The starting design was a helical minibinder of 77 residues, set against a putative zinc finger/helix-turn-helix protein of the YgiT family from Streptococcus hyointestinalis. All structures and outcomes described here were computed, and none was measured in an experiment.

Target sequence: METIIKEVPYSLLVGEDDEPVEVISPLRFNKETGEEVYDSDLYEVLNKKIRAEYCRRHHLILPEEIIAFRKQTGLSRKQLADILSTSDFHLELLEGGHFPKQEENVILKAIIKHPELIETYLSETKVSPEEKKAANY

Starting binder sequence: SEEIRKLLKKVSKKSGIPVLNFYDKFLKSDKEDKIKIYNDLKEKMLKRLKSAPKEEYEEMLKYMEEVMEIFQEEIEQ

Here is the predicted structure of the unmutated complex.
């Protein structure tokens, strides 16, 4: 059986309020019948596009932006989770595409734009214990 | 039903997996694709469960079992 990939408009309901979000995304179709055939990789692409469009509408931080910030600063998930007053697991969910709470979104956007806001934390977590002991007195 | 959608929204929120979107696609699919969607979702949920902290593990397992039962009942037609 032969299939073809076509770019089509597709709509999903997103969030607590079932907001309809439409994107154009590639889907797989049976050439003979024209019916859609499930393709796991294409469906993941669709879901990512839907989430990204929702984030754009609601001014929410994207998972990629969180990941890039953590790698750029050298923070562990634990350290960034501490800054957000949340757990490692919750941060892992955010990096995986879970939508942030309003307070998390505000903090993340602020520190990504102005990393100096956490500069003391970054400095203290990157100094050796021996150096910190020497400075105490 | 509305109860099912409410459960799937809650699990989607707790797991970070778009379970409701999988369900909506599942309902529109033929039996062969329903099975593929079921197995794909099961794998994603098991992977997420393995990373769950101990204090959340049992709650997530319970939700996962409820979700998979809903999907499985629709396949067995």
């Amino acid at each position: 059986m032969e299939t073809i990939i076509k770019e089509v408009p597709y709509s999903l309901l997103v969030g607590e309020d079932d907001e309809p979000v439409e994107v154009i995304s590639p889907l797989r179709f049976n050439k003979e019948t024209g019916e859609e055939v499930y393709d796991s990789d294409l469906y993941e692409v669709l879901n990512k596009k839907i989430r990204a469009e929702y984030c754009r509408r609601h001014h929410l931080i994207l998972p990629e932006e969180i990941i890039a910030f953590r790698k750029q600063t050298g923070l562990s998930r634990k350290q960034l989770a501490d800054i957000l007053s949340t757990s490692d697991f919750h941060l892992e969910l955010l990096e995986g595409g879970h939508f942030p709470k309003q307070e998390e979104n505000v903090i993340l956007k602020a520190i990504i734009k102005h990393p100096e806001l956490i500069e003391t934390y970054l400095s203290e977590t990157k100094v050796s214990p021996e150096e910190k002991k020497a400075a105490n007195y | 039903s509305e109860e099912i959608r409410k459960l799937l929204k809650k699990v989607s929120k707790k797991s970070g997996i778009p379970v409701l979107n999988f369900y909506d696609k599942f309902l529109k699919s033929d039996k062969e694709d329903k099975i593929k969607i079921y197995n794909d979702l099961k794998e994603k949920m098991l992977k997420r469960l393995k990373s769950a902290p101990k204090e959340e593990y049992e709650e997530m397992l319970k939700y996962m079992e409820e979700v998979m039962e809903i999907f499985q009942e629709e396949i067995e037609q």

The binder's first helix formed salt bridges with target Glu16 and Asp18, and its second lay against target Leu12, Tyr43 and Asn47. The third helix gathered several side chains around target Tyr38, then ran past target Glu44 to target Phe89 and Leu93. The following loop and the fourth helix also rested on that phenylalanine. Each variant was made from, and compared with, the best design so far, called the template.

The first variant changed Lys36 to Leu and Ile37 to Trp, both third-helix residues that had packed against target Tyr38. The predicted effect was strongly negative, and the binder could no longer be placed with confidence. Tryptophan may have been too bulky, or lysine's flexible, charged chain may have been missed, but the pair did not separate these possibilities.

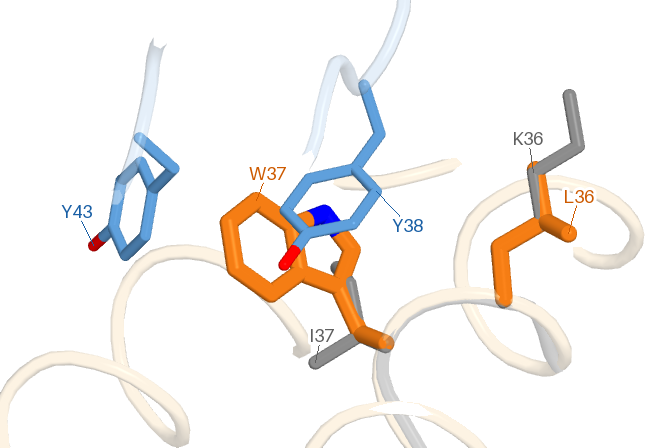
Lys36 to Leu and Ile37 to Trp, laid onto the template's pose by target Tyr38 and Tyr43, with old side chains gray, new ones orange and target residues blue. Only one of the repeated predictions is pictured each time, with dashes for its possible hydrogen bonds; the text counts only contacts that most of the models share.

In the second helix, Asn21 to Val was combined with Lys25 to Leu. Asn21 had touched target Leu12 and hydrogen-bonded to target Asn47 and, through its backbone, Tyr43. Lys25 had bridged to target Glu36 while lying against target Tyr38 and Tyr43. The pair was predicted to be neutral, and the template stayed. Val21 added packing on target Tyr43 and Leu25 kept both tyrosine contacts, but the Asn47 bond and the salt bridge disappeared. Nonpolar gains may have roughly offset polar losses.

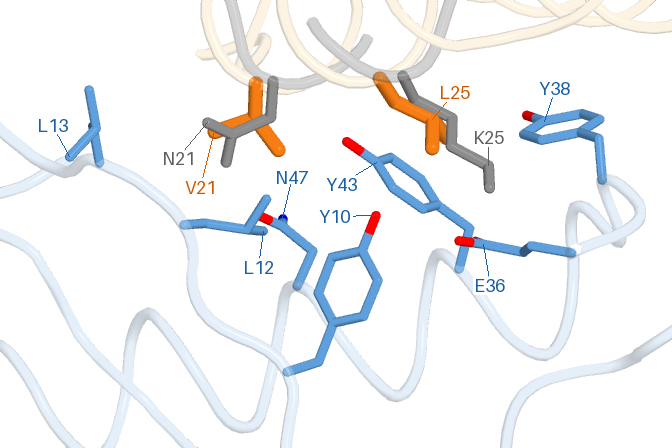
Asn21 to Val and Lys25 to Leu, with target Tyr10, Leu12, Glu36, Tyr38, Tyr43 and Asn47.

Next came Lys14 to Glu and Lys44 to Pro. Lys14, in the first helix, had only grazed target Leu93, while Lys44, in the third, had paired with target Glu44. The modelled interface deteriorated sharply, leaving no reliable pose. Proline cannot form that salt bridge and tends to break helices, making it the likelier cause, although neither change was tested alone.

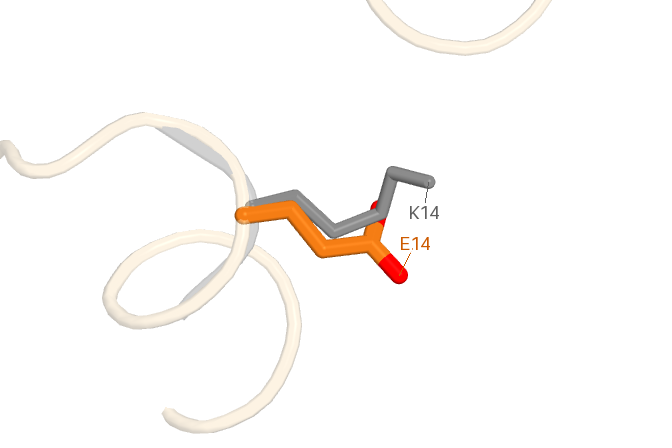
Lys14 to Glu, laid onto the template's pose, with no target residue near enough to draw.

Pro18 to Ser altered the loop before the second helix, where the proline had rested on target Asn47. This variant was predicted to bind more weakly, and its placement was uncertain. Serine is small and flexible, so it may have offered too little contact to make up for losing the rigid ring.

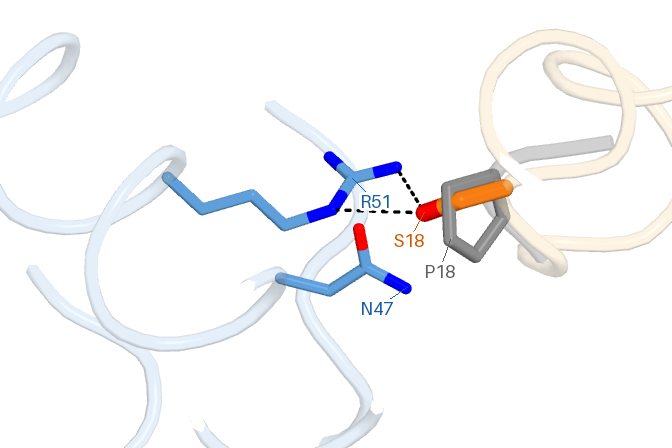
Pro18 to Ser, near target Asn47 and Arg51.

Another variant joined Asp40 to Ala with Ala52 to Val. Asp40, in the third helix, had hydrogen-bonded to target Tyr38 and Ser40, and Ala52, in the following loop, had touched target Phe89. The combination was predicted to be highly deleterious, with no dependable docking. Alanine cannot make those side-chain bonds, and valine might have crowded the phenylalanine; either could have been responsible.

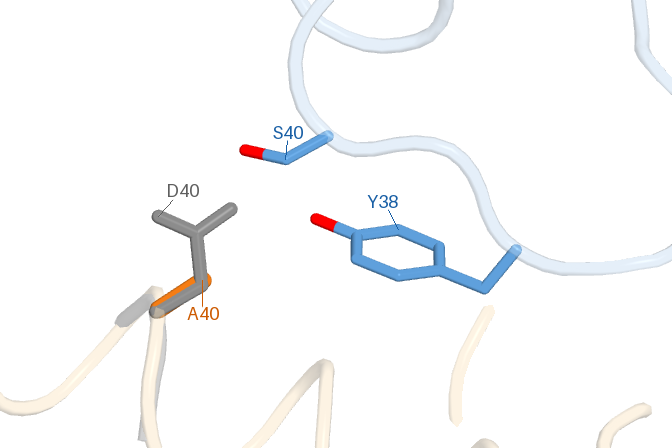
Asp40 to Ala, laid onto the template's pose beside target Tyr38 and Ser40.

Lys14 to Ile was then paired with Pro53 to Asp. The lysine had lain at the fringe of target Leu93, and the loop proline had packed against target Phe89. Predicted binding was much weaker, and no convincing pose emerged. A carboxylate is a poor substitute for proline against an aromatic ring, though the isoleucine may also have contributed.

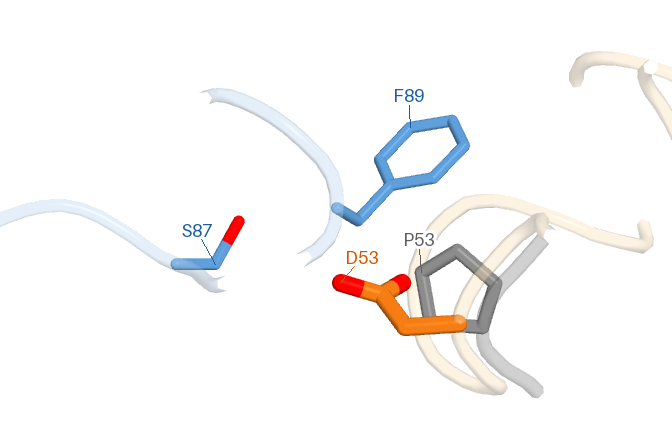
Pro53 to Asp, near target Ser87 and Phe89.

Arg5 to Asp reversed the charge of a first-helix residue that had formed a salt bridge with target Asp18. The predicted effect was negative. Asp5 found no lasting partner, and farther away binder Glu56 lost contact with target Phe89. An acid facing this acidic loop probably replaced attraction with repulsion.

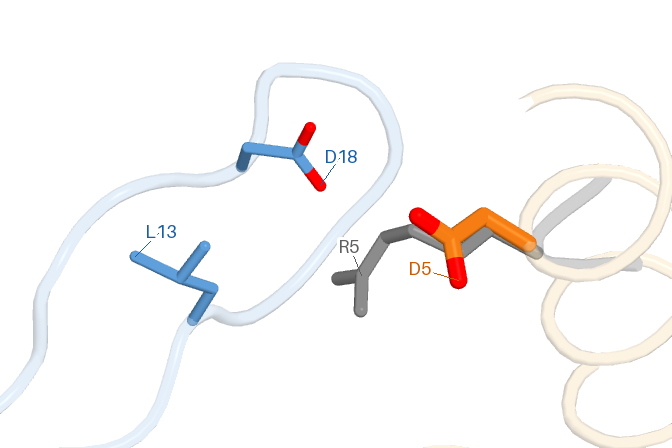
Arg5 to Asp, with target Leu13 and Asp18.

Lys36 to Phe was tried alone, replacing the chain that had lain against target Tyr38. The modelled interface deteriorated severely, and the binder had no trustworthy position. Pairing aromatic rings can look attractive, but this and the earlier leucine variant suggested that the site suited a flexible chain with a polar tip better than a hydrophobic one.

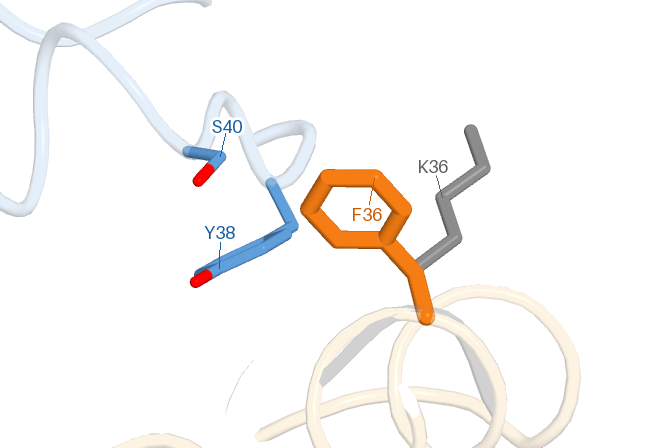
Lys36 to Phe, laid onto the template's pose near target Tyr38 and Ser40.

Lys9 to Asn changed the other first-helix residue that had bridged to target Asp18. It was predicted to be deleterious. Asn9 merely brushed target Gly15, presumably lacking both the reach and the charge to engage the acidic loop.

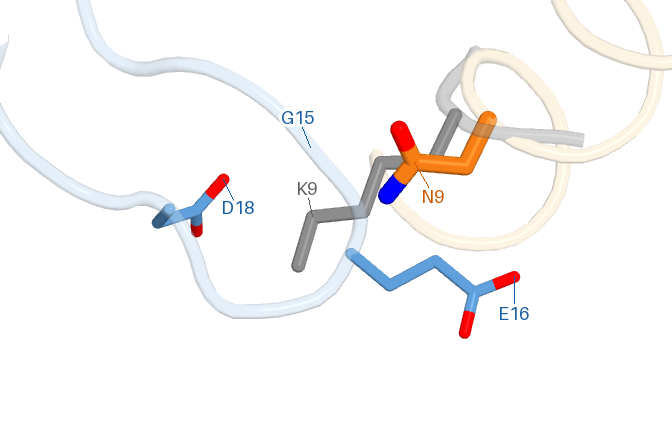
Lys9 to Asn, with target Gly15, Glu16 and Asp18.

Leu20 to Gln replaced a second-helix residue that had made only glancing contact with target Asp18. This variant was predicted to bind much more tightly and became the template. Gln20 itself had no steady target contact, while binder Lys25 gained a hydrogen bond to target Tyr10 and Asn21 lost its bond to target Asn47. These shifts did not explain so large a gain. Possibly a polar residue was better suited to this acidic edge.

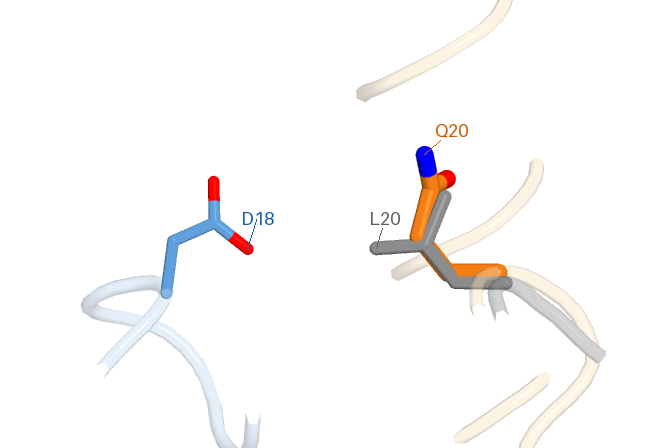
Leu20 to Gln, near target Asp18.

On this template, Asp40 to Trp replaced the side chain that had packed on target Tyr38 and hydrogen-bonded to it and to target Ser40. The predicted effect was strongly negative, with no credible pose. As in the alanine variant, the carboxylate was gone, suggesting that the nearby target hydroxyls favored a compact hydrogen-bond acceptor.

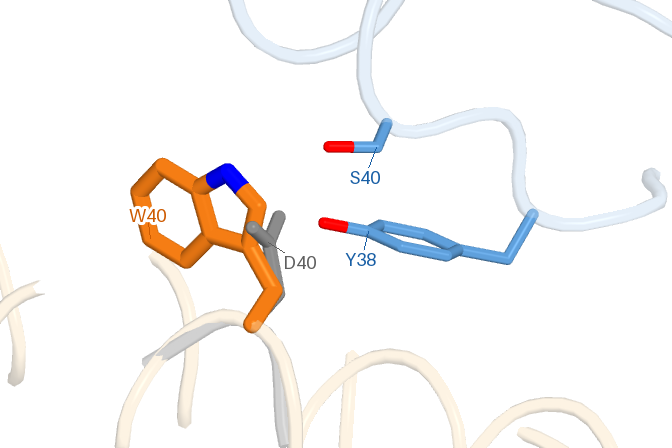
Asp40 to Trp, laid onto the template's pose beside target Tyr38 and Ser40.

Asn21 to Asp kept the shape of a residue that had touched target Leu12 and made a backbone hydrogen bond to target Tyr43. The variant was predicted to bind far more weakly and could not be docked reliably. Because the main difference was charge, the likely cost was stripping water from a carboxylate among largely nonpolar neighbors.

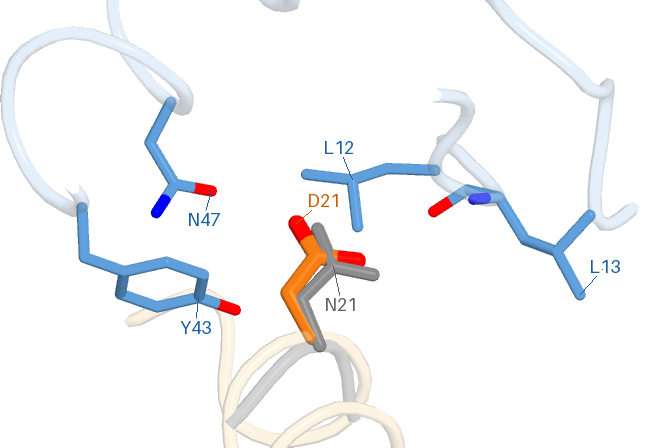
Asn21 to Asp, laid onto the template's pose among target Leu12, Leu13, Tyr43 and Asn47.

Lys14 to Gln changed a residue that had only skimmed target Phe89 and Leu93. It was predicted to be beneficial and was carried into the template. Gln14 touched the same residues just as lightly, but binder Asn21 regained its hydrogen bond to target Asn47, so the benefit may have been indirect. The earlier glutamate and isoleucine here had come with other changes, leaving their own effects unknown.

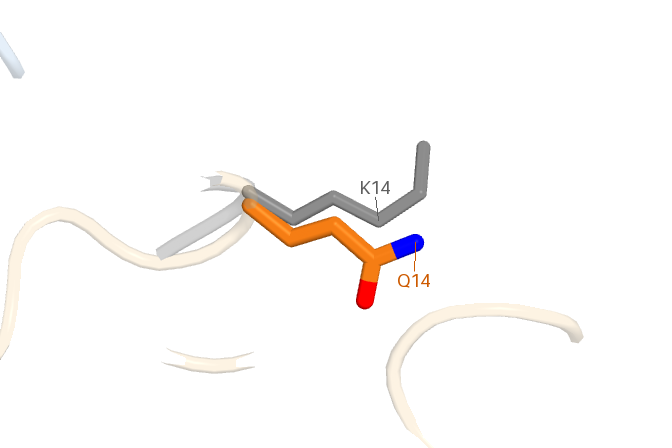
Lys14 to Gln, with no target residue near enough to draw.

Pro18 to Asn was then tested with Asp24 to Ser. The proline by now only grazed target Asn47, and Asp24, in the second helix, had no stable target contact. The modelled interface deteriorated greatly, and the pose became unreliable. Such sparse contacts did not account for the loss, and neither change could be singled out.

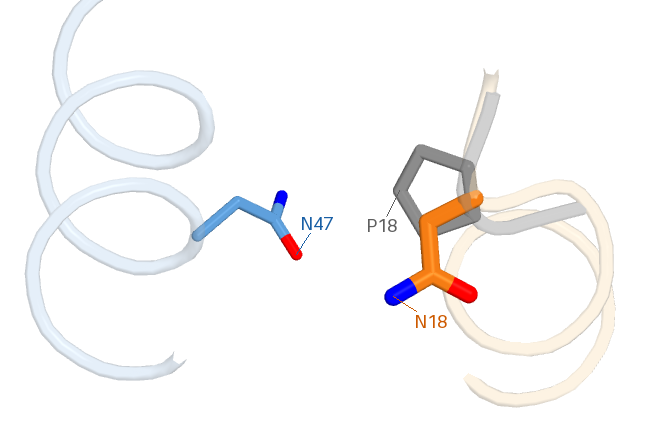
Pro18 to Asn, beside target Asn47.

Phe22 to Ile replaced a second-helix ring that had packed against target Tyr43. The predicted effect was negative. Ile22 scarcely reached the tyrosine, and binder Asn21 exchanged its bond to target Asn47 for one to the backbone of target Leu13. Binder Lys25 also left target Tyr38, and Asp40 lost its bond to target Ser40. The broad ring had probably helped seat its neighbors.

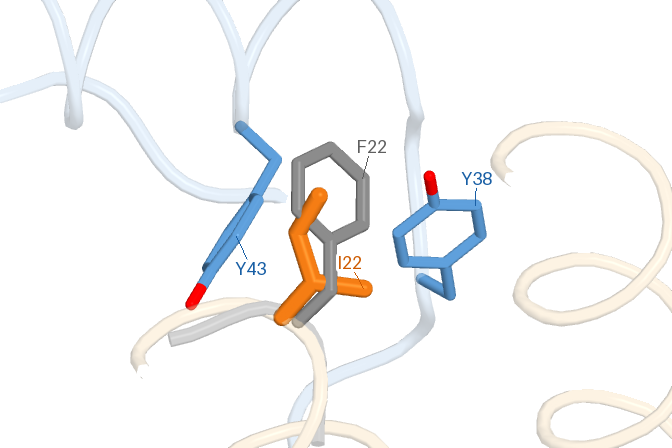
Phe22 to Ile, with target Tyr38 and Tyr43.

Pro18 to Asn returned, this time with Asn21 to Leu. Pro18 had lightly touched target Asn47, while Asn21 had packed on target Leu12 and hydrogen-bonded to target Tyr43 and Asn47. The modelled interface improved, and both changes entered the template. Leu21 nestled among target Tyr10, Leu12, Tyr43, Leu46, Asn47 and Ile50, and Asn18 took over the hydrogen bonds to target Tyr43 and Asn47. Binder Asp24 now engaged target Tyr10 and Leu12, and Lys13 packed on target His98, although Asp40 lost its bond to target Ser40. The pair seemed to divide the work, with leucine filling a nonpolar pocket and asparagine serving its polar rim, but neither was isolated.

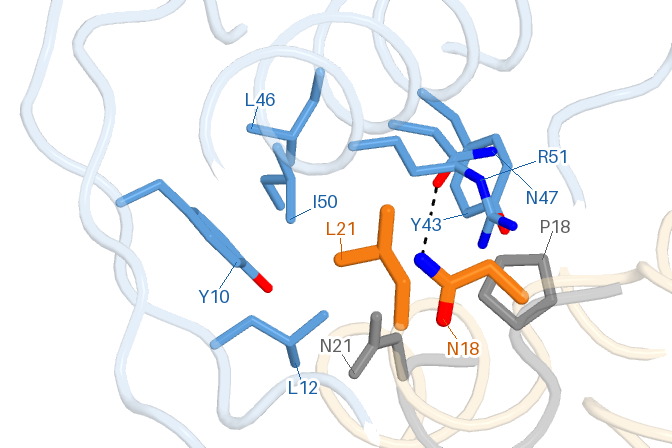
Asn21 to Leu and Pro18 to Asn, with target Tyr10, Leu12, Tyr43, Leu46, Asn47, Ile50 and Arg51.

Ser15 to Thr was combined with Asp24 to His. Ser15, in the first helix, had brushed target Leu93, and Asp24 had hydrogen-bonded to target Tyr10 and touched target Leu12. The pair was predicted to be neutral and was not kept. Thr15 remained peripheral, while His24 preserved the aspartate's contacts and added packing on target Tyr10. Both apparently did much the same jobs as before.

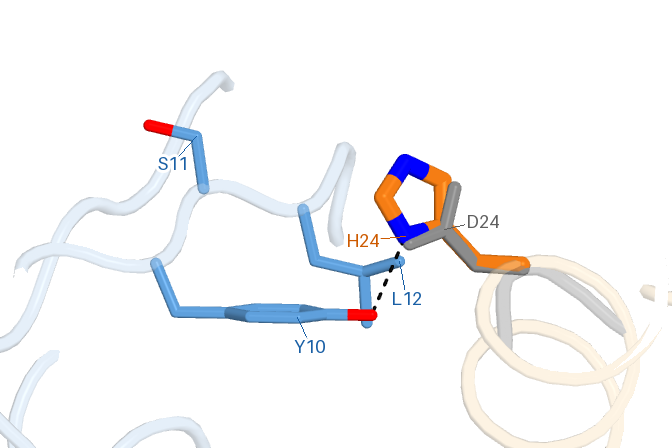
Asp24 to His, with target Tyr10, Ser11 and Leu12.

Leu21 to Arg changed the residue seated in the pocket around target Leu12, Tyr43, Leu46 and Ile50. It was predicted to be severely deleterious, and no confident placement remained. Arginine was probably too long and too costly to bury, consistent with the earlier result for charged aspartate here.

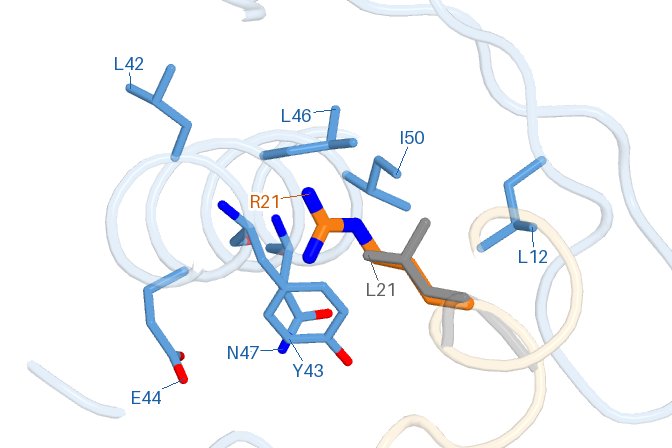
Leu21 to Arg, laid onto the template's pose among target Leu12, Tyr43, Leu46, Asn47 and Ile50.

The best design overall therefore carried Lys14 to Gln, Pro18 to Asn, Leu20 to Gln and Asn21 to Leu. It was predicted to bind much more tightly than the starting design, with a confidently modelled interface.

Final binder sequence: SEEIRKLLKKVSKQSGINVQLFYDKFLKSDKEDKIKIYNDLKEKMLKRLKSAPKEEYEEMLKYMEEVMEIFQEEIEQ

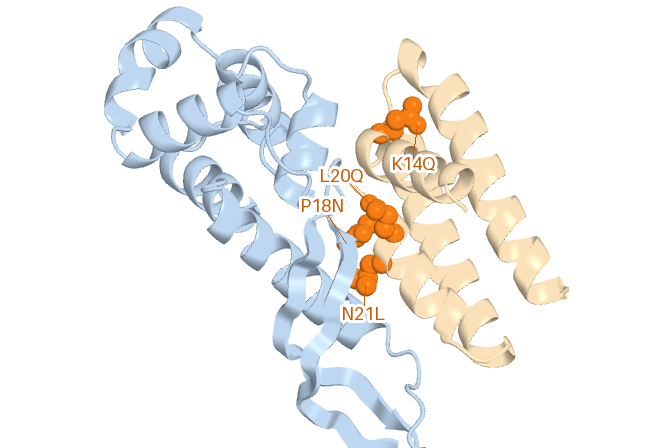
The whole final complex, with the target pale blue, the binder pale orange and side chains that differ from the start as orange spheres.

For this target, the predictions favored an uncharged residue at binder position 21, best of all leucine in the pocket by target Leu12, Tyr43, Leu46 and Ile50, accompanied by Asn18 bonding to target Asn47. They also favored aromatic Phe22 against target Tyr43, and Lys36, Ile37 and Asp40 around target Tyr38. Positive residues at binder positions 5 and 9 suited the acidic target loop, though only Lys9 still bridged to it in the final model. Glutamine was preferred at the peripheral positions 14 and 20, and position 24 could bond to target Tyr10 with either aspartate or histidine. On paired evidence only, Lys44 facing target Glu44, and Ala52 and Pro53 against target Phe89, looked worth keeping. The changes to avoid, by these predictions, were a charge at binder position 21, serine at 18, a smaller branched residue at 22, bulky aromatics at 36 or 40, and loss of positive charge opposite target Asp18.